The target, a DUF2917 family protein from Betaproteobacteria: MSTCREMTLRDGEILSLSHARGREITVLAGRLWITEEASNDDVWLEAGQHANLSGDGLAVIESVGASCVEIH

The starting binder, a nanobody of 121 residues: QVQLVESGGGLVQPGGSLRLSCAASGIISRILRMGWYRQAPGKQRELVARSKKGGNANYADSVKGRFTISRDNDKSTVYLQMNSLKPEDTAVYYCNILYVDAYTEDAAISWGQGTQVTVSS

Predicted complex (target, then binder):
């Protein structure tokens, strides 16, 4: 992650997104574990993958290891 | 700040059973997910079982069919029932919750200190 120009997350760091529906998460490096309060299943993203958040309400993004992420 | 206390670990023979408990205390608005992890010596910590609010559970392939996660309705306690234990299940077991703090309304993760499970003849 030495040259991440987007958002860098440390191992175990979390971000919370209110009103998450419609946001897109892209992993440029590392791995994310995403929990949406409105969903029964979590999403796991590896580097190069993306996900669109579909639930109303709170989404929590957890970094597993260090990560570089892009949120739209 | 939420504190988690695991209990129920110990020494058991192959084929035996143990029930782990994880009790949460503190000011919690709501729990978003609960999980059990394990770490064997020289290995990375791995997710073993996860439960979300609403009761859905997922398991690592290595424990599926042998381990069951459950929750006590009245005590903010989560359990891991471990049946048909094998030597490769030997590890320190940790519980973890993702929750919303009742005071700040921020999401946070809390970890327990761990409980040792040893499966050996």
């Amino acid at each position: 992650m030495s040259t991440c120009r987007e958002m860098t997350l440390r191992d175990g760091e979390i971000l919370s997104l209110s009103h998450a529906r419609g946001r897109e998460i892209t992993v440029l490096a590392g791995r994310l574990w995403i929990t949406e309060e409105a969903s029964n299943d979590d999403v796991w993203l590896e580097a190069g993958q993306h996900a669109n958040l579909s639930g109303d309400g709170l989404a929590v993004i957890e970094s597993v290891g260090a990560s570089c992420v892009e949120i739209h | 700040q939420v504190q988690l206390v695991e209990s129920g670990g110990g020494l058991v023979q192959p084929g035996g059973s143990l029930r782990l408990s994880c009790a949460a205390s503190g000011i919690i608005s709501r729990i978003l997910r609960m999980g059990w992890y394990r770490q064997a010596p020289g290995k990375q910590r791995e997710l073993v079982a996860r439960s979300k609010k609403g009761g859905n559970a997922n398991y690592a392939d290595s424990v599926k069919g042998r381990f069951t996660i459950s929750r006590d309705n009245d005590k903010s306690t989560v359990y891991l029932q471990m049946n048909s234990l094998k030597p490769e299940d030997t590890a320190v077991y940790y519980c973890n919750i993702l929750y919303v703090d009742a005071y700040t309304e921020d999401a946070a993760i809390s970890w327990g200190q761990g409980t040792q499970v040893t499966v050996s003849s």

The site combined strand residues of the target, including hydrophobic I14, W33 and V60 and polar T35 and E62, with loop residues E37, S39, N40 and D42. The starting binder met the acidic groups with R30, R33, R50 and K52, and the hydrophobic ones largely with L47, L98, A107 and I109. Numbering is sequential along each chain and follows no antibody scheme. All structures and binding outcomes were computed, not measured. Each round was compared with the reference, the best design up to that point.

Round 1 combined R33->I in CDR1 with K52->L in CDR2, and predicted affinity decreased. R33 had packed against target W33, hydrogen-bonded to T35 and formed a salt bridge with E62, whereas isoleucine only touched T35. Leucine stayed against the target loop but gave up the lysine's salt bridge to D42 and its hydrogen bonds to the backbone of E36 and S39. Either loss of polar contacts could have been responsible.

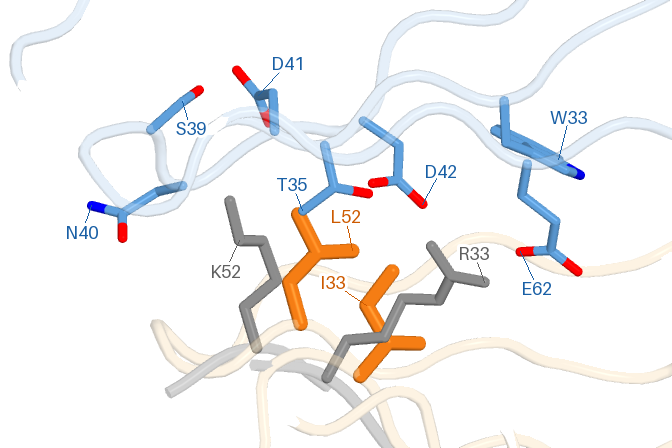
R33->I and K52->L near target T35, D42 and E62, with old side chains in gray, new ones in orange and target residues in blue. Here and below, any dashes link polar atoms that lie close in one sampled model; some don't hold up in repeat predictions, and the text doesn't count them.

In round 2, R33->K disfavored predicted binding. Lysine kept the contacts with target W33 and T35, but paired with D42 instead of E62. A positive charge alone was apparently not enough.

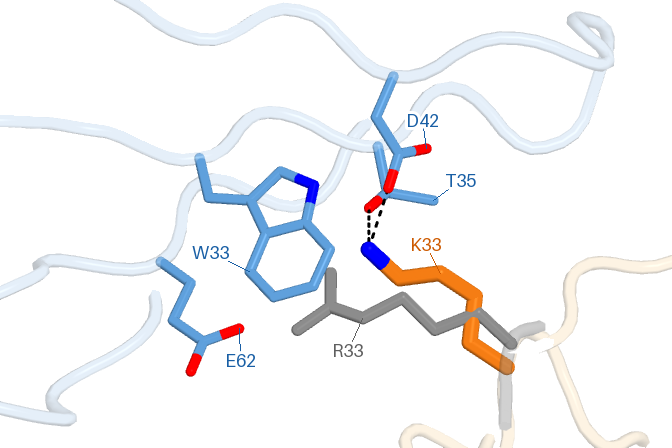
R33->K with target W33, T35, D42 and E62.

As for R33->N in round 3, the binder was predicted to bind worse. Asparagine hydrogen-bonded to target T35 and D42 but lost W33 and E62. Binder R50 took over the salt bridge to E62, seemingly without making up the difference.

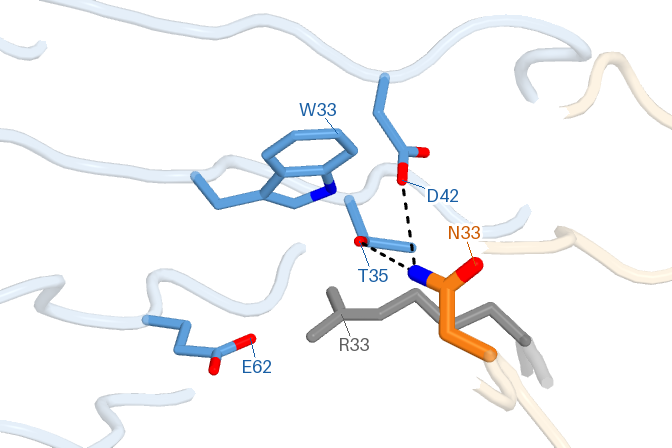
R33->N beside target W33, T35, D42 and E62.

Following R50->I in CDR2 in round 4, predicted affinity increased. Arginine had lain against target W33 and formed a salt bridge with D42, while isoleucine kept only the W33 contact. A nonpolar neighbor may have suited the tryptophan ring better, especially with binder K52 already pairing with D42. This design became the reference.

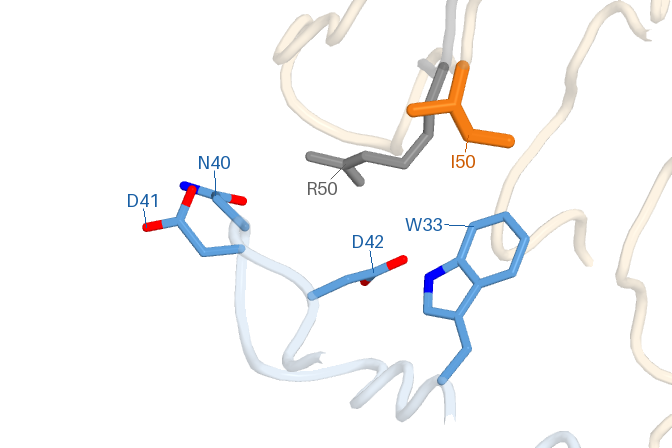
R50->I with target W33, N40, D41 and D42.

Round 5 paired R30->F in CDR1 with K52->Q, which disfavored binding in the model. Phenylalanine still rested on target E37 and glutamine on D42, but neither neutral side chain could retain its predecessor's salt bridge. Those losses probably outweighed gains nearby, such as a hydrogen bond from binder K53 to the target's E37 backbone.

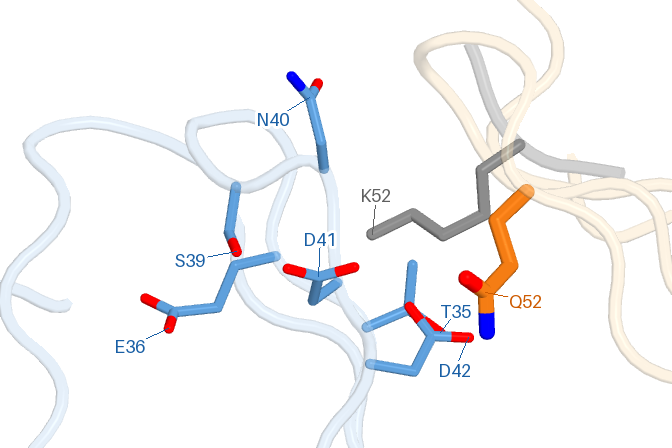
K52->Q near target S39, N40 and D42.

With L32->Y in CDR1 and I109->L in CDR3, the binder of round 6 was expected to bind far worse. Tyrosine extended beyond target E37 to T35, L58 and V60, while L109 kept I14 but lost a contact with E62. Meanwhile, binder R33 lost its hydrogen bond to target T35, and binder L47 and I50 came off W33. The larger ring may have disturbed the surrounding fit, though neither swap was tested alone.

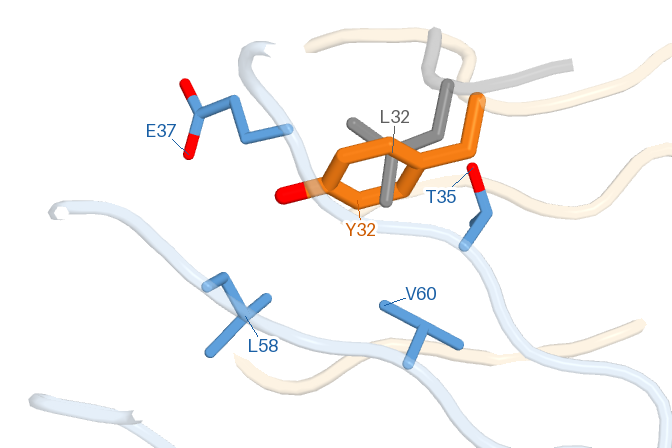
L32->Y among target T35, E37, L58 and V60.

After R33->Y in round 7, computed affinity fell sharply. Tyrosine offered target E62 a hydrogen bond in place of a salt bridge and lost W33 and T35. New contacts from binder Y37 to target E62 and from binder N58 to target W33 apparently could not compensate.

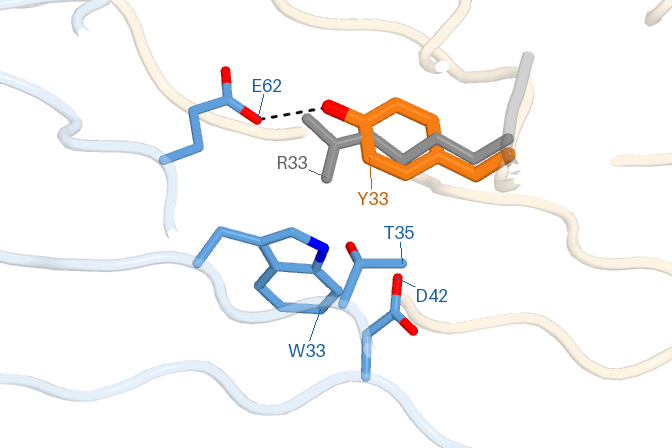
R33->Y with target W33, T35, D42 and E62.

In round 8, R33->H strongly disfavored modelled binding. Like asparagine, histidine hydrogen-bonded to target T35 and D42 while giving up W33 and E62. Shorter and mostly uncharged, it probably could not span the same partners as arginine.

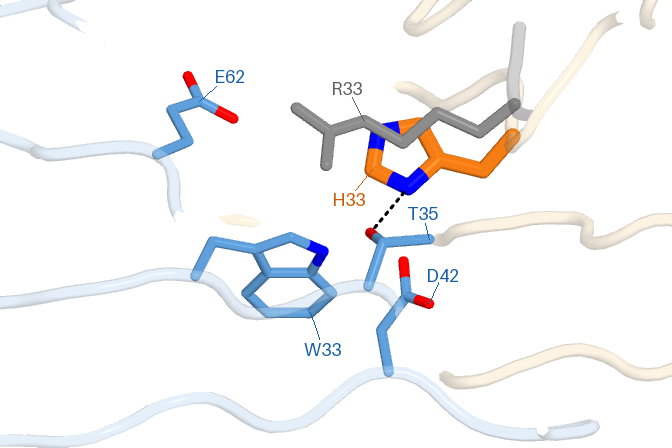
R33->H near target W33, T35, D42 and E62.

As for R33->L in round 9, predicted binding ended up far worse. The complex could not be modelled reliably, so there were no new contacts to interpret. Leucine, however, had no means of reproducing arginine's polar bonds to target T35 and E62.

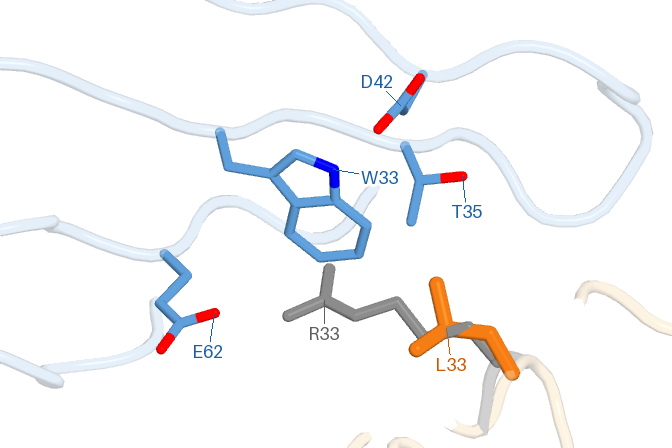
R33->L with target W33, T35, D42 and E62.

Round 10 introduced K52->W together with L98->A in CDR3, and predicted affinity dropped steeply. No dependable binding arrangement emerged. The swaps removed the charge facing target D42 and most of the side chain that had covered T35 and V60, and either change could have been costly.

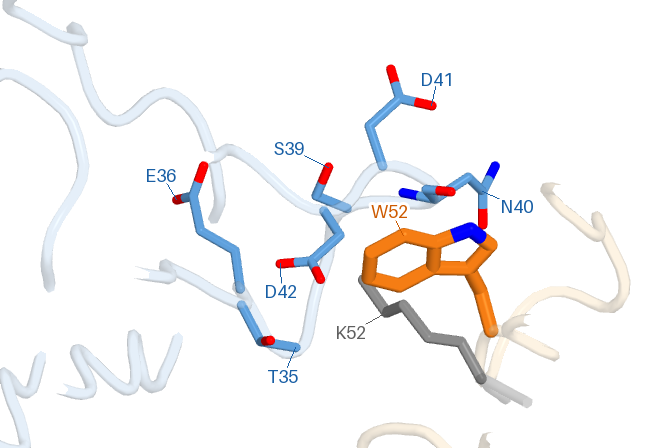
K52->W with target E36, S39, N40 and D42.

In round 11, K52->R together with E105->D in CDR3 favored predicted binding. Arginine kept the salt bridge to target D42 and the hydrogen bond to the S39 backbone. It no longer packed against N40, but reached T35 and the backbone of E36, while neighboring binder K53 engaged the target's E37 backbone and N40. Position 105 made no lasting contact before or after. Arginine's broad hydrogen-bonding head was therefore the likelier explanation, although it was not isolated. Both swaps entered the reference.

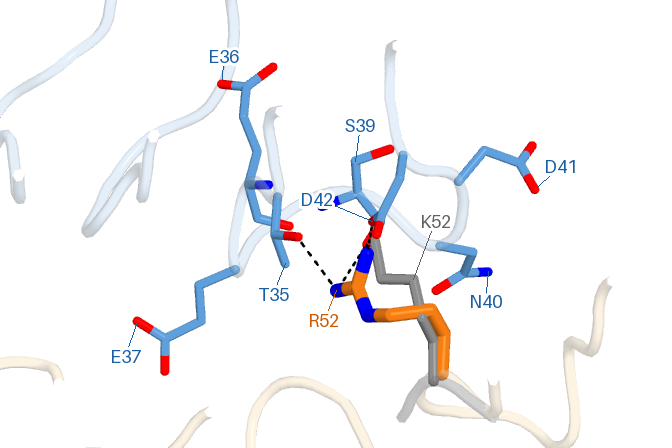
K52->R beside target T35, E36, S39 and D42.

With R33->E and I50->H in round 12, the binder was predicted to bind far worse. It could not be placed on the target with confidence. Glutamate put a negative charge where arginine had paired with target E62, making repulsion plausible, but the loss of isoleucine against W33 might also have mattered.

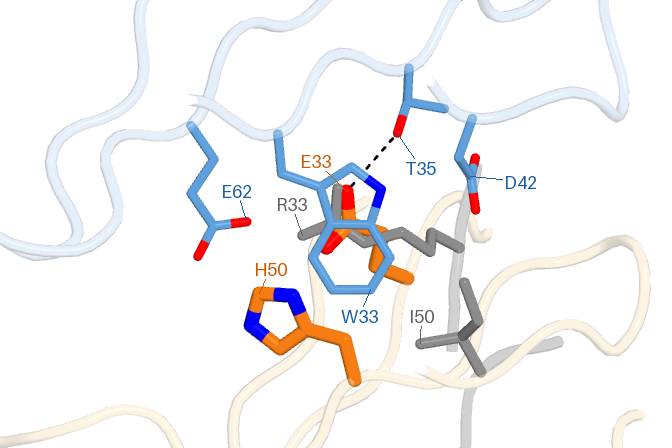
R33->E and I50->H with target W33, T35, D42 and E62.

Following I50->W and the CDR3 swap A108->S in round 13, predicted affinity rose. Tryptophan retained the contact with target W33 and extended to D42, whereas position 108 only grazed I14 with either side chain. Binder K53 lost its contacts with target E37 and N40, and binder N56 lost a hydrogen bond to the N40 backbone. Broader packing by the aromatic ring may have outweighed these losses, though a contribution from serine could not be excluded. Both swaps were carried forward.

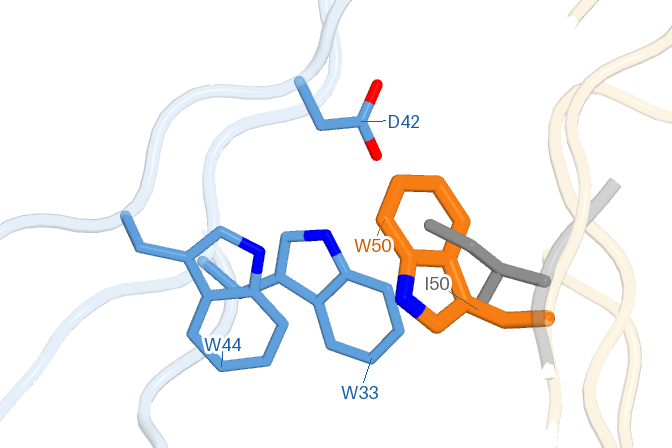
I50->W near target W33, D42 and W44.

Round 14 combined R30->Y with the reversal W50->I, which disfavored computed binding. Tyrosine stayed against target E37 but replaced the salt bridge with a hydrogen bond. Isoleucine kept target W33 and lost D42, and binder L47 parted from target W44. The result was consistent with a preference for charge at position 30, a large ring at 50, or both.

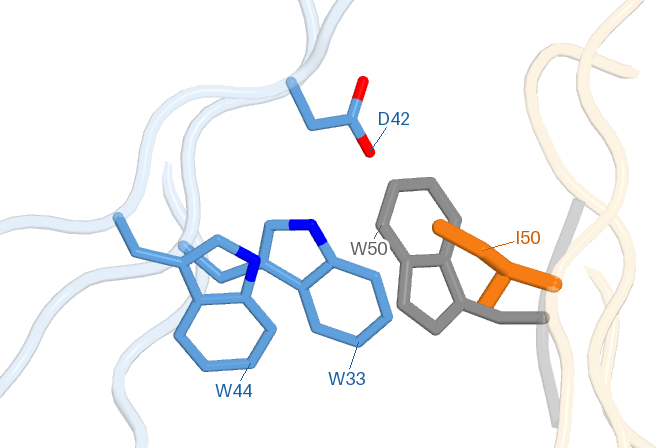
W50->I with target W33, D42 and W44.

As for R52->T in round 15, the binder ended up binding worse in the model. Threonine only brushed target W33 and D42, and arginine's salt bridge and backbone hydrogen bonds disappeared. The binder also shifted, and its R33 lost the hydrogen bond to target T35. This single swap suggested that the long, charged side chain helped to position the wider interface.

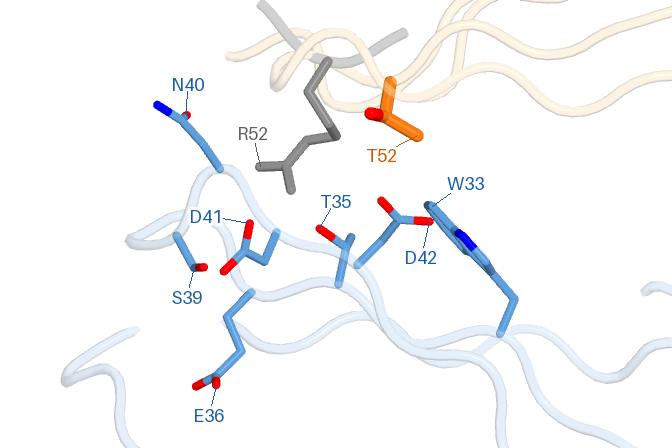
R52->T near target W33, E36, S39 and D42.

After G54->Y in CDR2 in round 16, predicted affinity was roughly maintained. Glycine had scarcely met target N40, and the new residue hydrogen-bonded to it through its own backbone. The ring itself found no steady partner, which may explain the neutral result. The reference stayed unchanged.

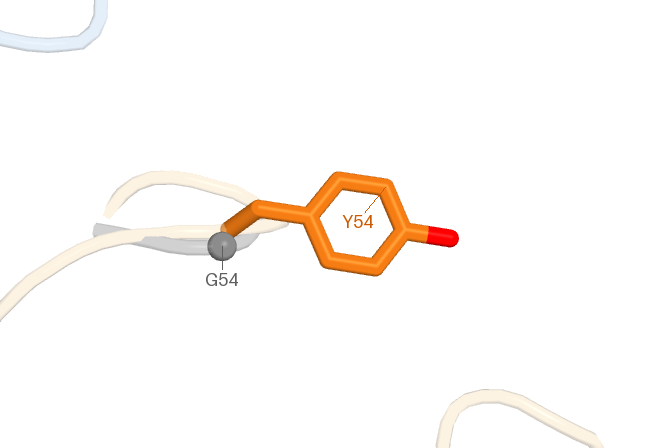
G54->Y, with no target residue close enough to be drawn.

In round 17, R30->P with R52->T strongly disfavored predicted binding. Proline lost hold of target E37, and threonine contacted D41 and the N40 backbone in place of arginine's partners. The salt bridges from both positions were gone, and new contacts from binder L32, K53 and N56 did not appear to replace them. Proline might also have constrained CDR1.

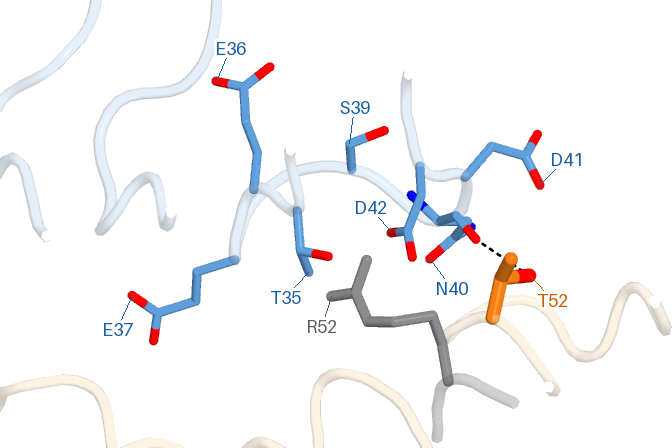
R52->T with target E37, N40, D41 and D42.

The best design overall came from round 13 and carried R50->W, K52->R, E105->D and A108->S relative to the start. It was predicted to bind far better than the starting nanobody, with a confidently modelled interface.

Its sequence: QVQLVESGGGLVQPGGSLRLSCAASGIISRILRMGWYRQAPGKQRELVAWSRKGGNANYADSVKGRFTISRDNDKSTVYLQMNSLKPEDTAVYYCNILYVDAYTDDASISWGQGTQVTVSS

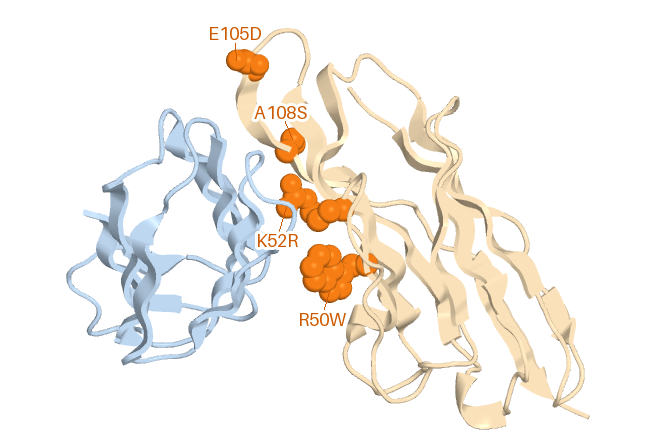
The final complex, with the target in pale blue, the binder in pale orange and the side chains that differ from the start as orange spheres.

For this target, the predictions favored long, positively charged side chains facing the acidic residues: binder R30 at target E37, R33 at E62 and R52 at D42. The evidence was firmest at position 33, where arginine also reached target W33 and T35 and every replacement fared worse, even lysine. At 52, arginine added hydrogen bonds to the target's backbone to its charge pairing. The case for R30 was less direct, because it was only changed alongside other positions.

At binder position 50, the predictions favored hydrophobic packing against target W33 over another salt bridge, with tryptophan in the best design. Framework L47 lay against target W33 and W44, and binder L98, A107 and I109 supplied nonpolar cover for target V60 and I14. The changes to avoid, by these predictions, were replacing R33 and putting short or neutral side chains at 52. Paired swaps also argued, less conclusively, against removing the charge at 30, enlarging L32, trimming L98 or reshaping I109.